# Side-chain recognition between a nanobody and UreE

The target is the urease accessory protein UreE from Nostoc sp., and the binder is a nanobody. All structures and binding effects described here are computed rather than measured, so they may be mistaken.

Target sequence: MLTLTQLVTPNPDVAITLTLFLTAEERCRSRHRFETEDGQVVFLRLPRGTLLQDGDILQDETNGNLIRIAAKPEPVLTAVAQTQLLLMRAAYHLGNRHVPVEITPTYLRLSPDTVLRTMLEHMGLEITAEILPFQPELGAYGHHHPH

Starting nanobody: EVQLVESGGGLVQPGGSLRLSCAASGFTFSSVNMYWVRQAPGKGLEWVATITKDGSEKYYVDSVKGRFTISRDNAKKSLYLQMNSLRAEDTAVYYCARFSDLSPSYAKNLDYSLYRGQGTLVTVSS

Numbering is sequential along each chain and follows no antibody scheme. In the starting design, CDR3 lies along a target strand, with binder D101, S103 and S105 forming backbone hydrogen bonds to target F21, T19 and T17, respectively. Binder L102 rests among target L2, L18 and L20. Beyond this loop, binder Y35 and W47 cover target I131, binder Y59 meets target P75 and P112, and binder D62 forms a salt bridge with target R117. This design is the first running best.

Mutant 1. With R98V, D101V and S105L together, predicted binding is far weaker. These CDR3 substitutions remove salt bridges to target D38 and K72, along with a hydroxyl that bonds to the backbone of target I16. Losing polar anchors is a plausible cause, but the mutant cannot be placed reliably and the effects cannot be separated.

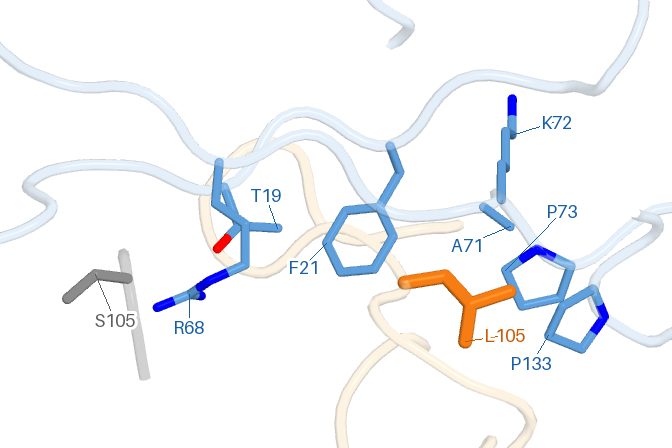
S105L laid onto the earlier pose near target T19, F21 and R68, with the old side chain gray, the new one orange and target residues blue. In every panel, a dashed line is a polar contact in that particular model; some don't hold up in repeat predictions, and the text doesn't count them.

Mutant 2. S103Y is predicted to be severely damaging. The serine pairs with target T19 through its backbone, which tyrosine could also do in principle. The ring may be too bulky for this site, although the modelled complex is too uncertain to confirm a clash.

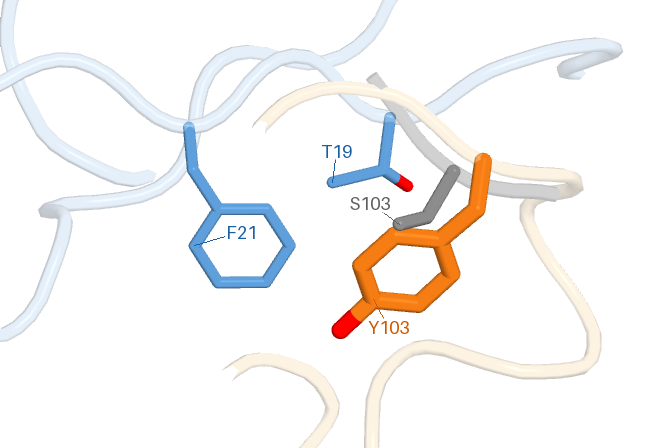
S103Y beside target T19 and F21.

Mutant 3. L102N makes predicted affinity fall sharply. The leucine nestles against target L2, L18, L20 and Q40, and no dependable pose emerges without it. A polar amide is probably a poor partner for this largely hydrophobic patch.

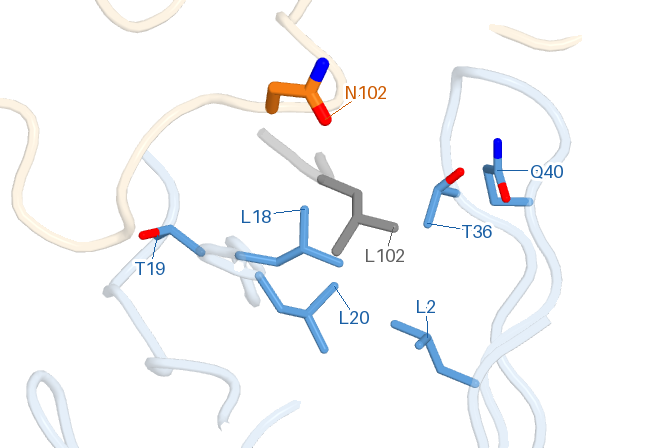
L102N laid onto the earlier pose among target L2, L18, L20 and Q40.

Mutant 4. For D101S, the predicted effect is negative. The aspartate forms a salt bridge with target K72 while lying near the like charge of target E37. The serine's contacts are uncertain, but the result suggests that the carboxylate contributes more than the repulsion costs.

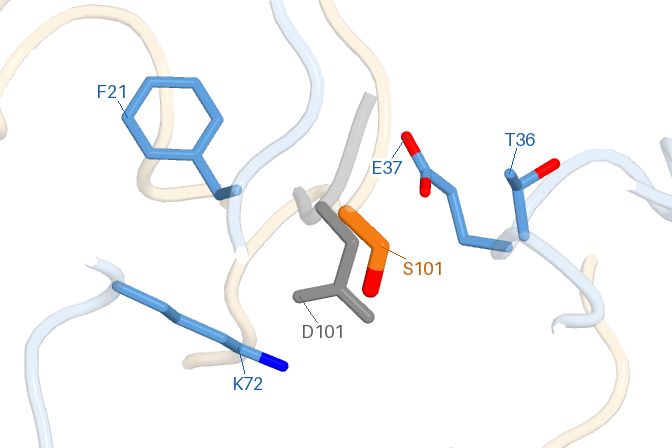
D101S with target F21, T36, E37 and K72.

Mutant 5. S103I gives stronger predicted binding and becomes the running best. Isoleucine keeps the backbone bond to target T19 and adds packing against target F21, whose ring likely favors an aliphatic neighbor. The pose also shifts, letting binder N33 and Y35 in CDR1 hydrogen-bond to target E37, so the benefit may not be wholly local.

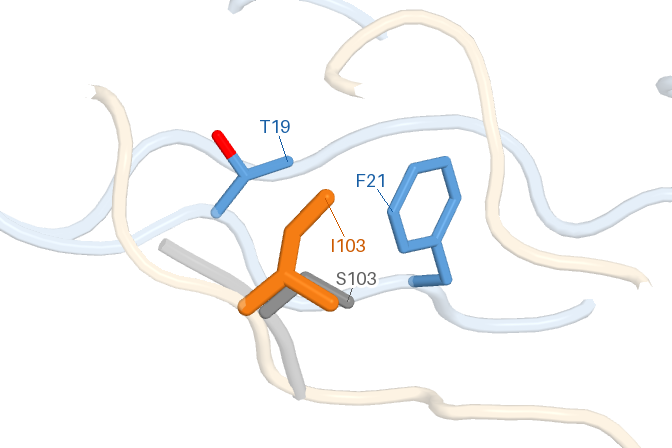
S103I beside target T19 and F21.

Mutant 6. Combining S105V, D111G and S113G in CDR3 has a strongly negative predicted effect. Valine retains backbone pairing with target T17 but loses the serine's side-chain bonds to the backbone of target I16, T17 and L18. Binder positions 111 and 113 have little target contact before or after, though glycines there could loosen the loop. No single substitution can be blamed.

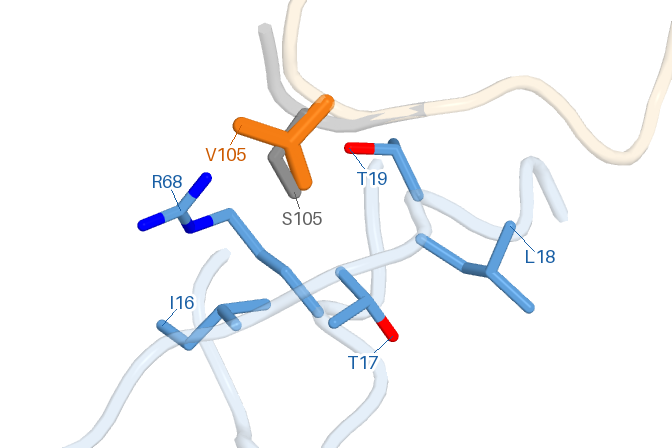
S105V near target I16, T17 and L18.

Mutant 7. When F99Y is paired with P104A, predicted affinity falls steeply. In the running best, binder F99 lies against target E37, K72 and P73, while binder P104 only grazes target T17 and L18. The mutant has no trustworthy pose, leaving open whether the added hydroxyl, the loss of proline's rigidity or both are responsible.

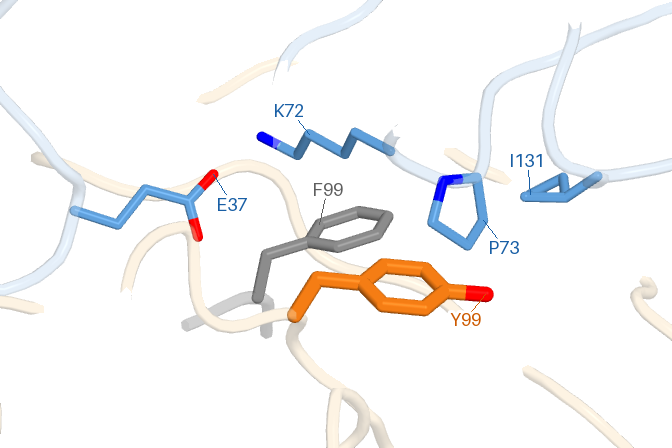
F99Y with target E37, K72, P73 and I131.

Mutant 8. S105P is predicted to be damaging. Proline still touches target I16 and T17, but the serine's hydrogen bonds disappear, including the backbone pairing with target T17. Proline has neither a hydroxyl nor a backbone NH, which probably makes it ill suited to this end of the paired segment.

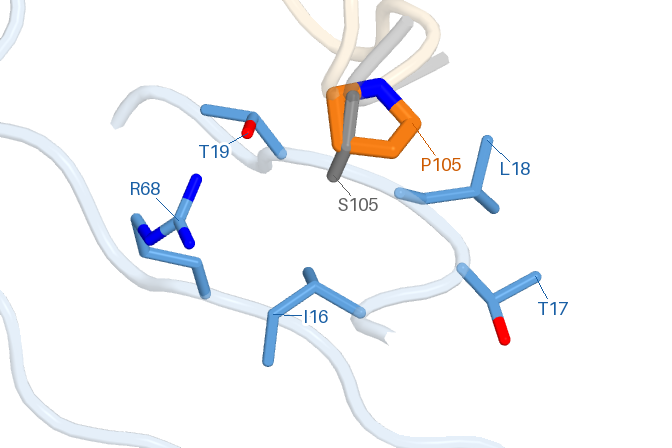
S105P near target I16, T17 and L18.

Mutant 9. Predicted binding is weaker with P104Q. The proline makes only glancing contact, and glutamine finds no lasting partner. The pose nevertheless moves, and binder N33 and Y35 lose their bonds to target E37. The proline may therefore matter chiefly by shaping CDR3.

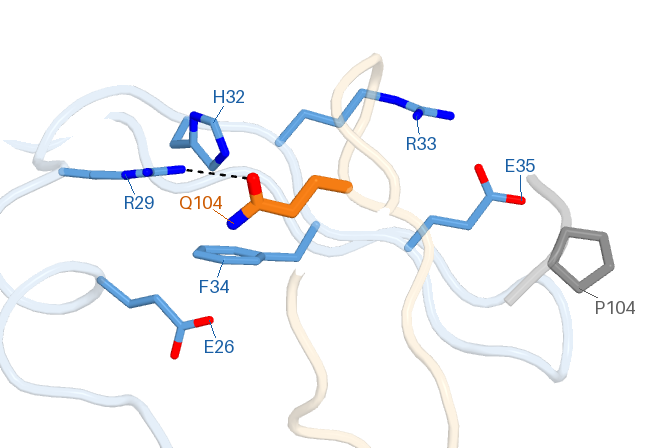
P104Q, with the old binder laid onto the new pose, shown with target E26, R29, H32 and R33.

Mutant 10. With N33R, K53H and I103L, predicted affinity falls. Leucine preserves the contacts of isoleucine with target T19 and F21. Binder position 33, however, gives up its hydrogen bond to target E37, and position 53 in CDR2 loses a salt bridge to target E35. These polar losses could explain the decline, though none of the substitutions is isolated.

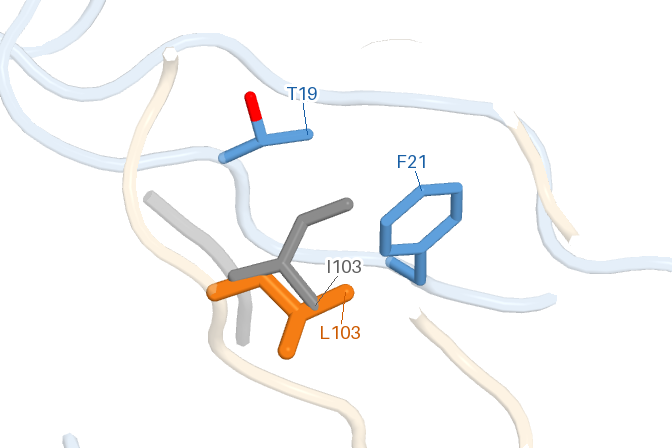
I103L beside target T19 and F21.

Mutant 11. S100K, I103T and Y112L are together predicted to be highly damaging. Lysine merely brushes the target, as serine does, threonine keeps contact with target T19 and F21, and leucine loses the tyrosine's packing against target F21. The pose shifts and the bonds from binder N33 and Y35 to target E37 break. Poorer nonpolar cover of target F21 is one possible contributor.

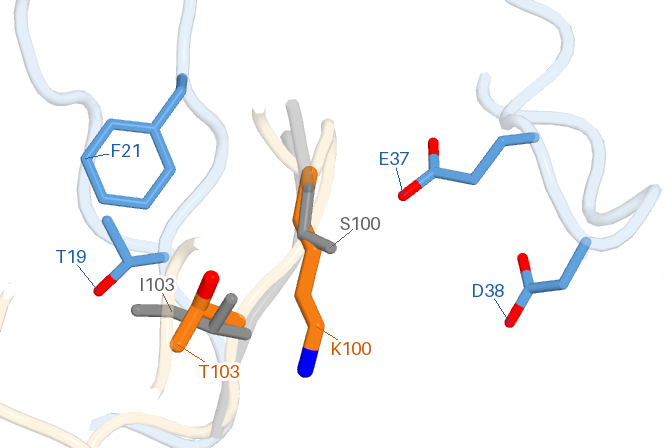
I103T and S100K with target T19, F21, E37 and D38.

Mutant 12. Y112G is predicted to be tolerated, with binding about unchanged, and is not carried forward. The CDR3 tyrosine leans on target F21, which glycine scarcely reaches. That contact appears dispensable, perhaps because binder I103 already covers the same ring or because a new backbone bond from binder D101 to target D38 compensates.

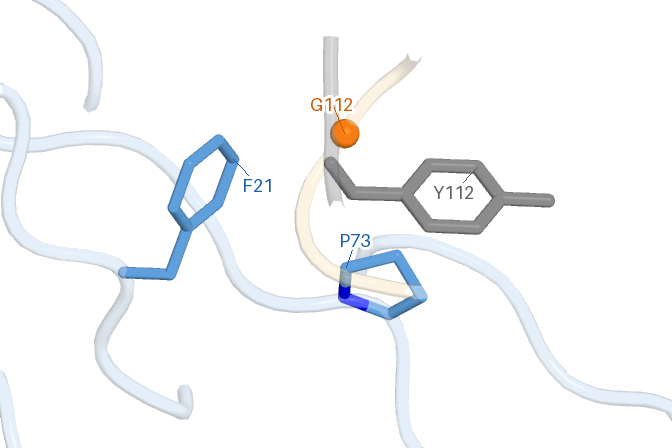
Y112G near target F21 and P73.

Mutant 13. F99Y with S113A has a positive predicted effect, and both enter the running best. Local contacts do not explain it: tyrosine loses the phenylalanine's packing against target K72 and P73, and alanine loses a faint contact with target F21. The gain may come from a shifted pose, in which binder V32, W47 and Y59 meet target E37, E130 and P75, respectively. Since mutant 7 also carries F99Y, its decline now seems more likely to involve P104A.

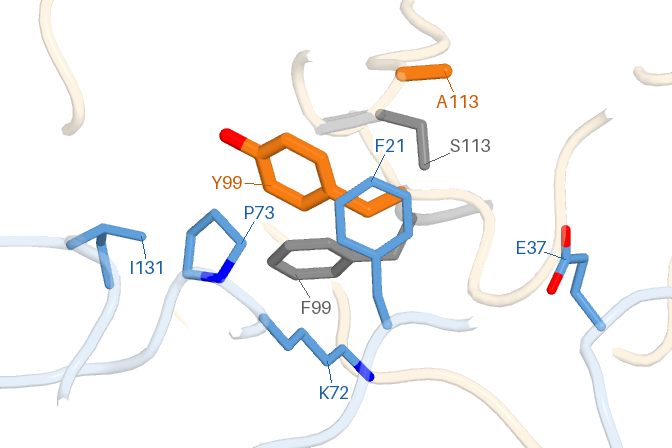
F99Y and S113A with target F21, E37, K72 and P73.

Mutant 14. Predicted affinity rises with N33D, Y99W and S105D, and all three are carried forward. Where tyrosine only skims target E37, tryptophan spreads across target F21, K72 and P73. Binder D105 keeps the backbone bond to target T17 and adds a salt bridge to target R68, while binder position 33 has no stable contact in either form. The larger ring and the new ion pair are both plausible contributors, but their shares are unknown.

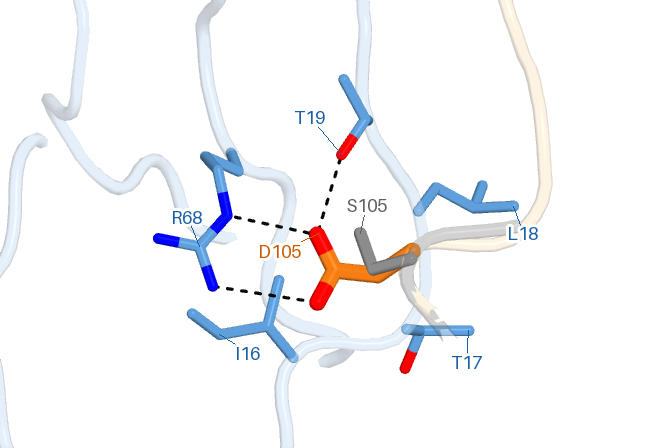
S105D with target I16, T17, L18, T19 and R68.

Mutant 15. R98H leaves predicted binding much weaker. In the running best, this CDR3 arginine lies against target E37 and forms a salt bridge with it. Histidine is shorter and mostly uncharged, so it probably cannot sustain that pairing, although the mutant's placement is unresolved.

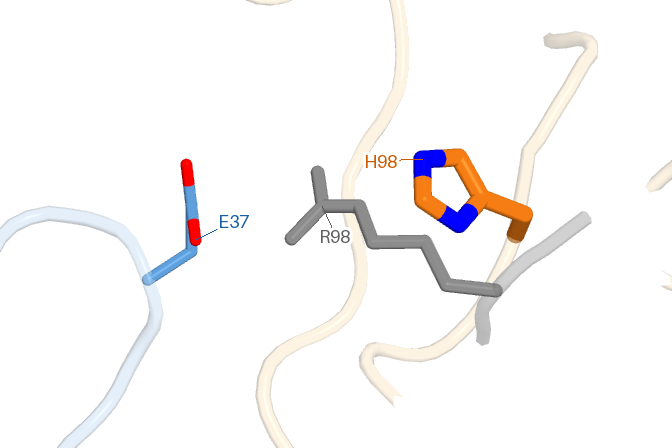
R98H near target E37.

Mutant 16. The predicted effect of I103N is strongly negative. Asparagine keeps the backbone bond to target T19 but loses the packing against target F21. Its neighbors suffer too: binder W99 leaves target F21, binder L102 leaves target L18, and binder D105 loses its backbone bond to target T17. A nonpolar side chain here seems to help seat the surrounding loop.

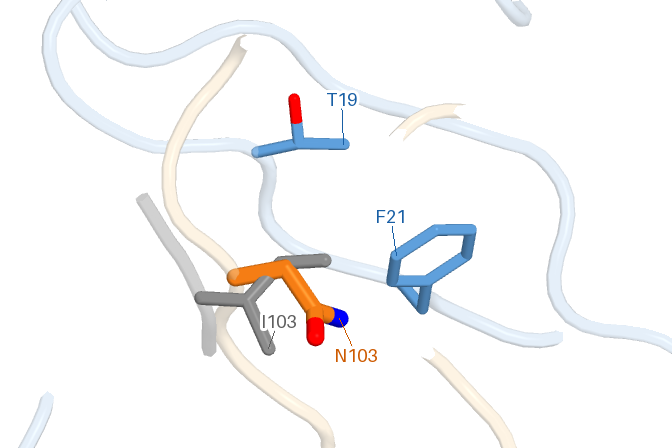
I103N beside target T19 and F21.

Mutant 17. With D105Y, predicted affinity holds roughly steady, and the running best keeps its aspartate. Tyrosine retains backbone pairing with target T17 and replaces the salt bridge to target R68 with packing. Binder K108 also loses its contacts, including a like-charge approach to that arginine. The salt bridge thus appears replaceable.

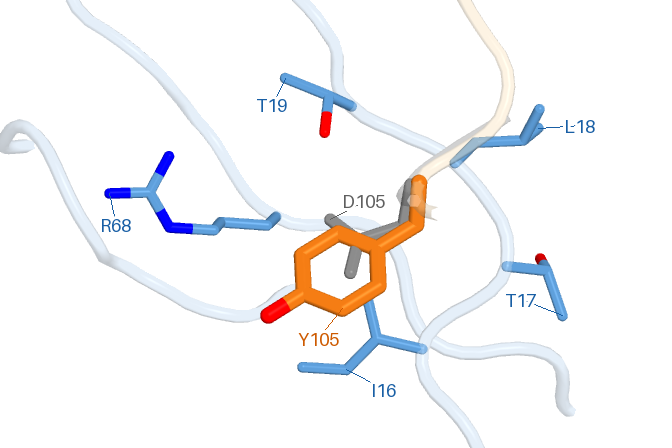
D105Y with target I16, T17, L18 and R68.

Mutant 18. A113W makes little difference to predicted binding and is not retained. In the running best the alanine touches target F21, whereas tryptophan makes no persistent target contact. The large ring is presumably accommodated away from the interface.

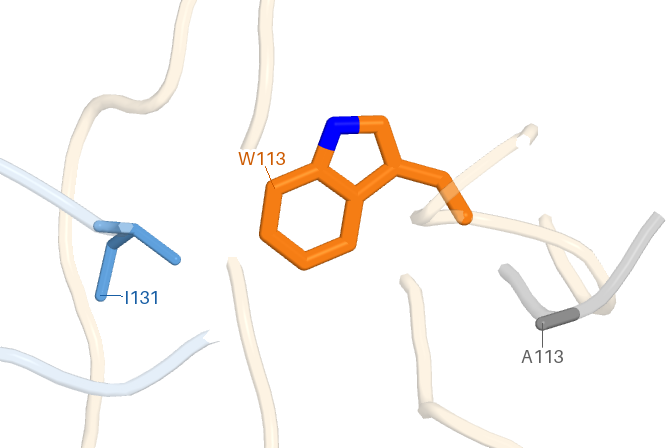
A113W, with the old binder laid onto the new pose, shown with target I131.

The best design overall is mutant 14, which differs from the start by N33D, F99W, S103I, S105D and S113A. Its predicted binding is far stronger than that of the starting design, and its interface is modelled with confidence.

Final nanobody: EVQLVESGGGLVQPGGSLRLSCAASGFTFSSVDMYWVRQAPGKGLEWVATITKDGSEKYYVDSVKGRFTISRDNAKKSLYLQMNSLRAEDTAVYYCARWSDLIPDYAKNLDYALYRGQGTLVTVSS

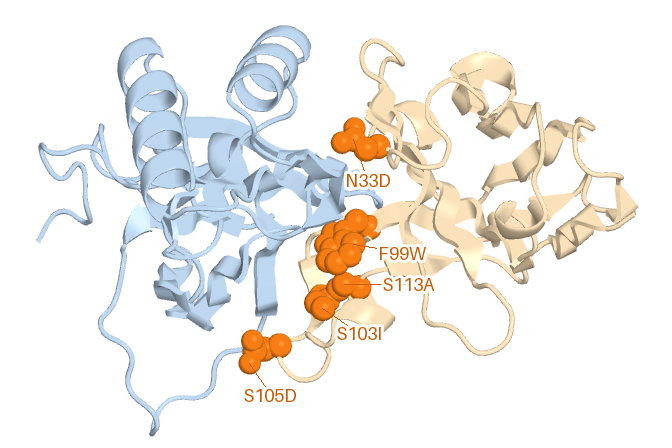
The final complex, with the target pale blue, the binder pale orange and the side chains that differ from the start as orange spheres.

The predictions favor a binder whose CDR3 pairs its backbone with target T17, T19 and F21 and supports that pairing with nonpolar side chains. Binder position 102 suits leucine, facing the target's leucine cluster. Position 103 suits isoleucine against target F21, the only substitution shown to improve predicted binding by itself. Proline is preferred at binder position 104, and tryptophan fits at 99, although its benefit is not isolated. Binder position 105 accepts aspartate or tyrosine, both of which preserve the backbone bond.

Around this core, the predictions favor keeping binder R98 and D101 opposite target E37 and K72. Binder W47, Y59 and D62 provide a second contact area whose preferences are untested, while positions 112 and 113 allow some latitude. The changes to avoid in the binder are a polar amide at 102 or 103, a bulky ring at 103, proline at 105, and loss of the charge at 98 or 101.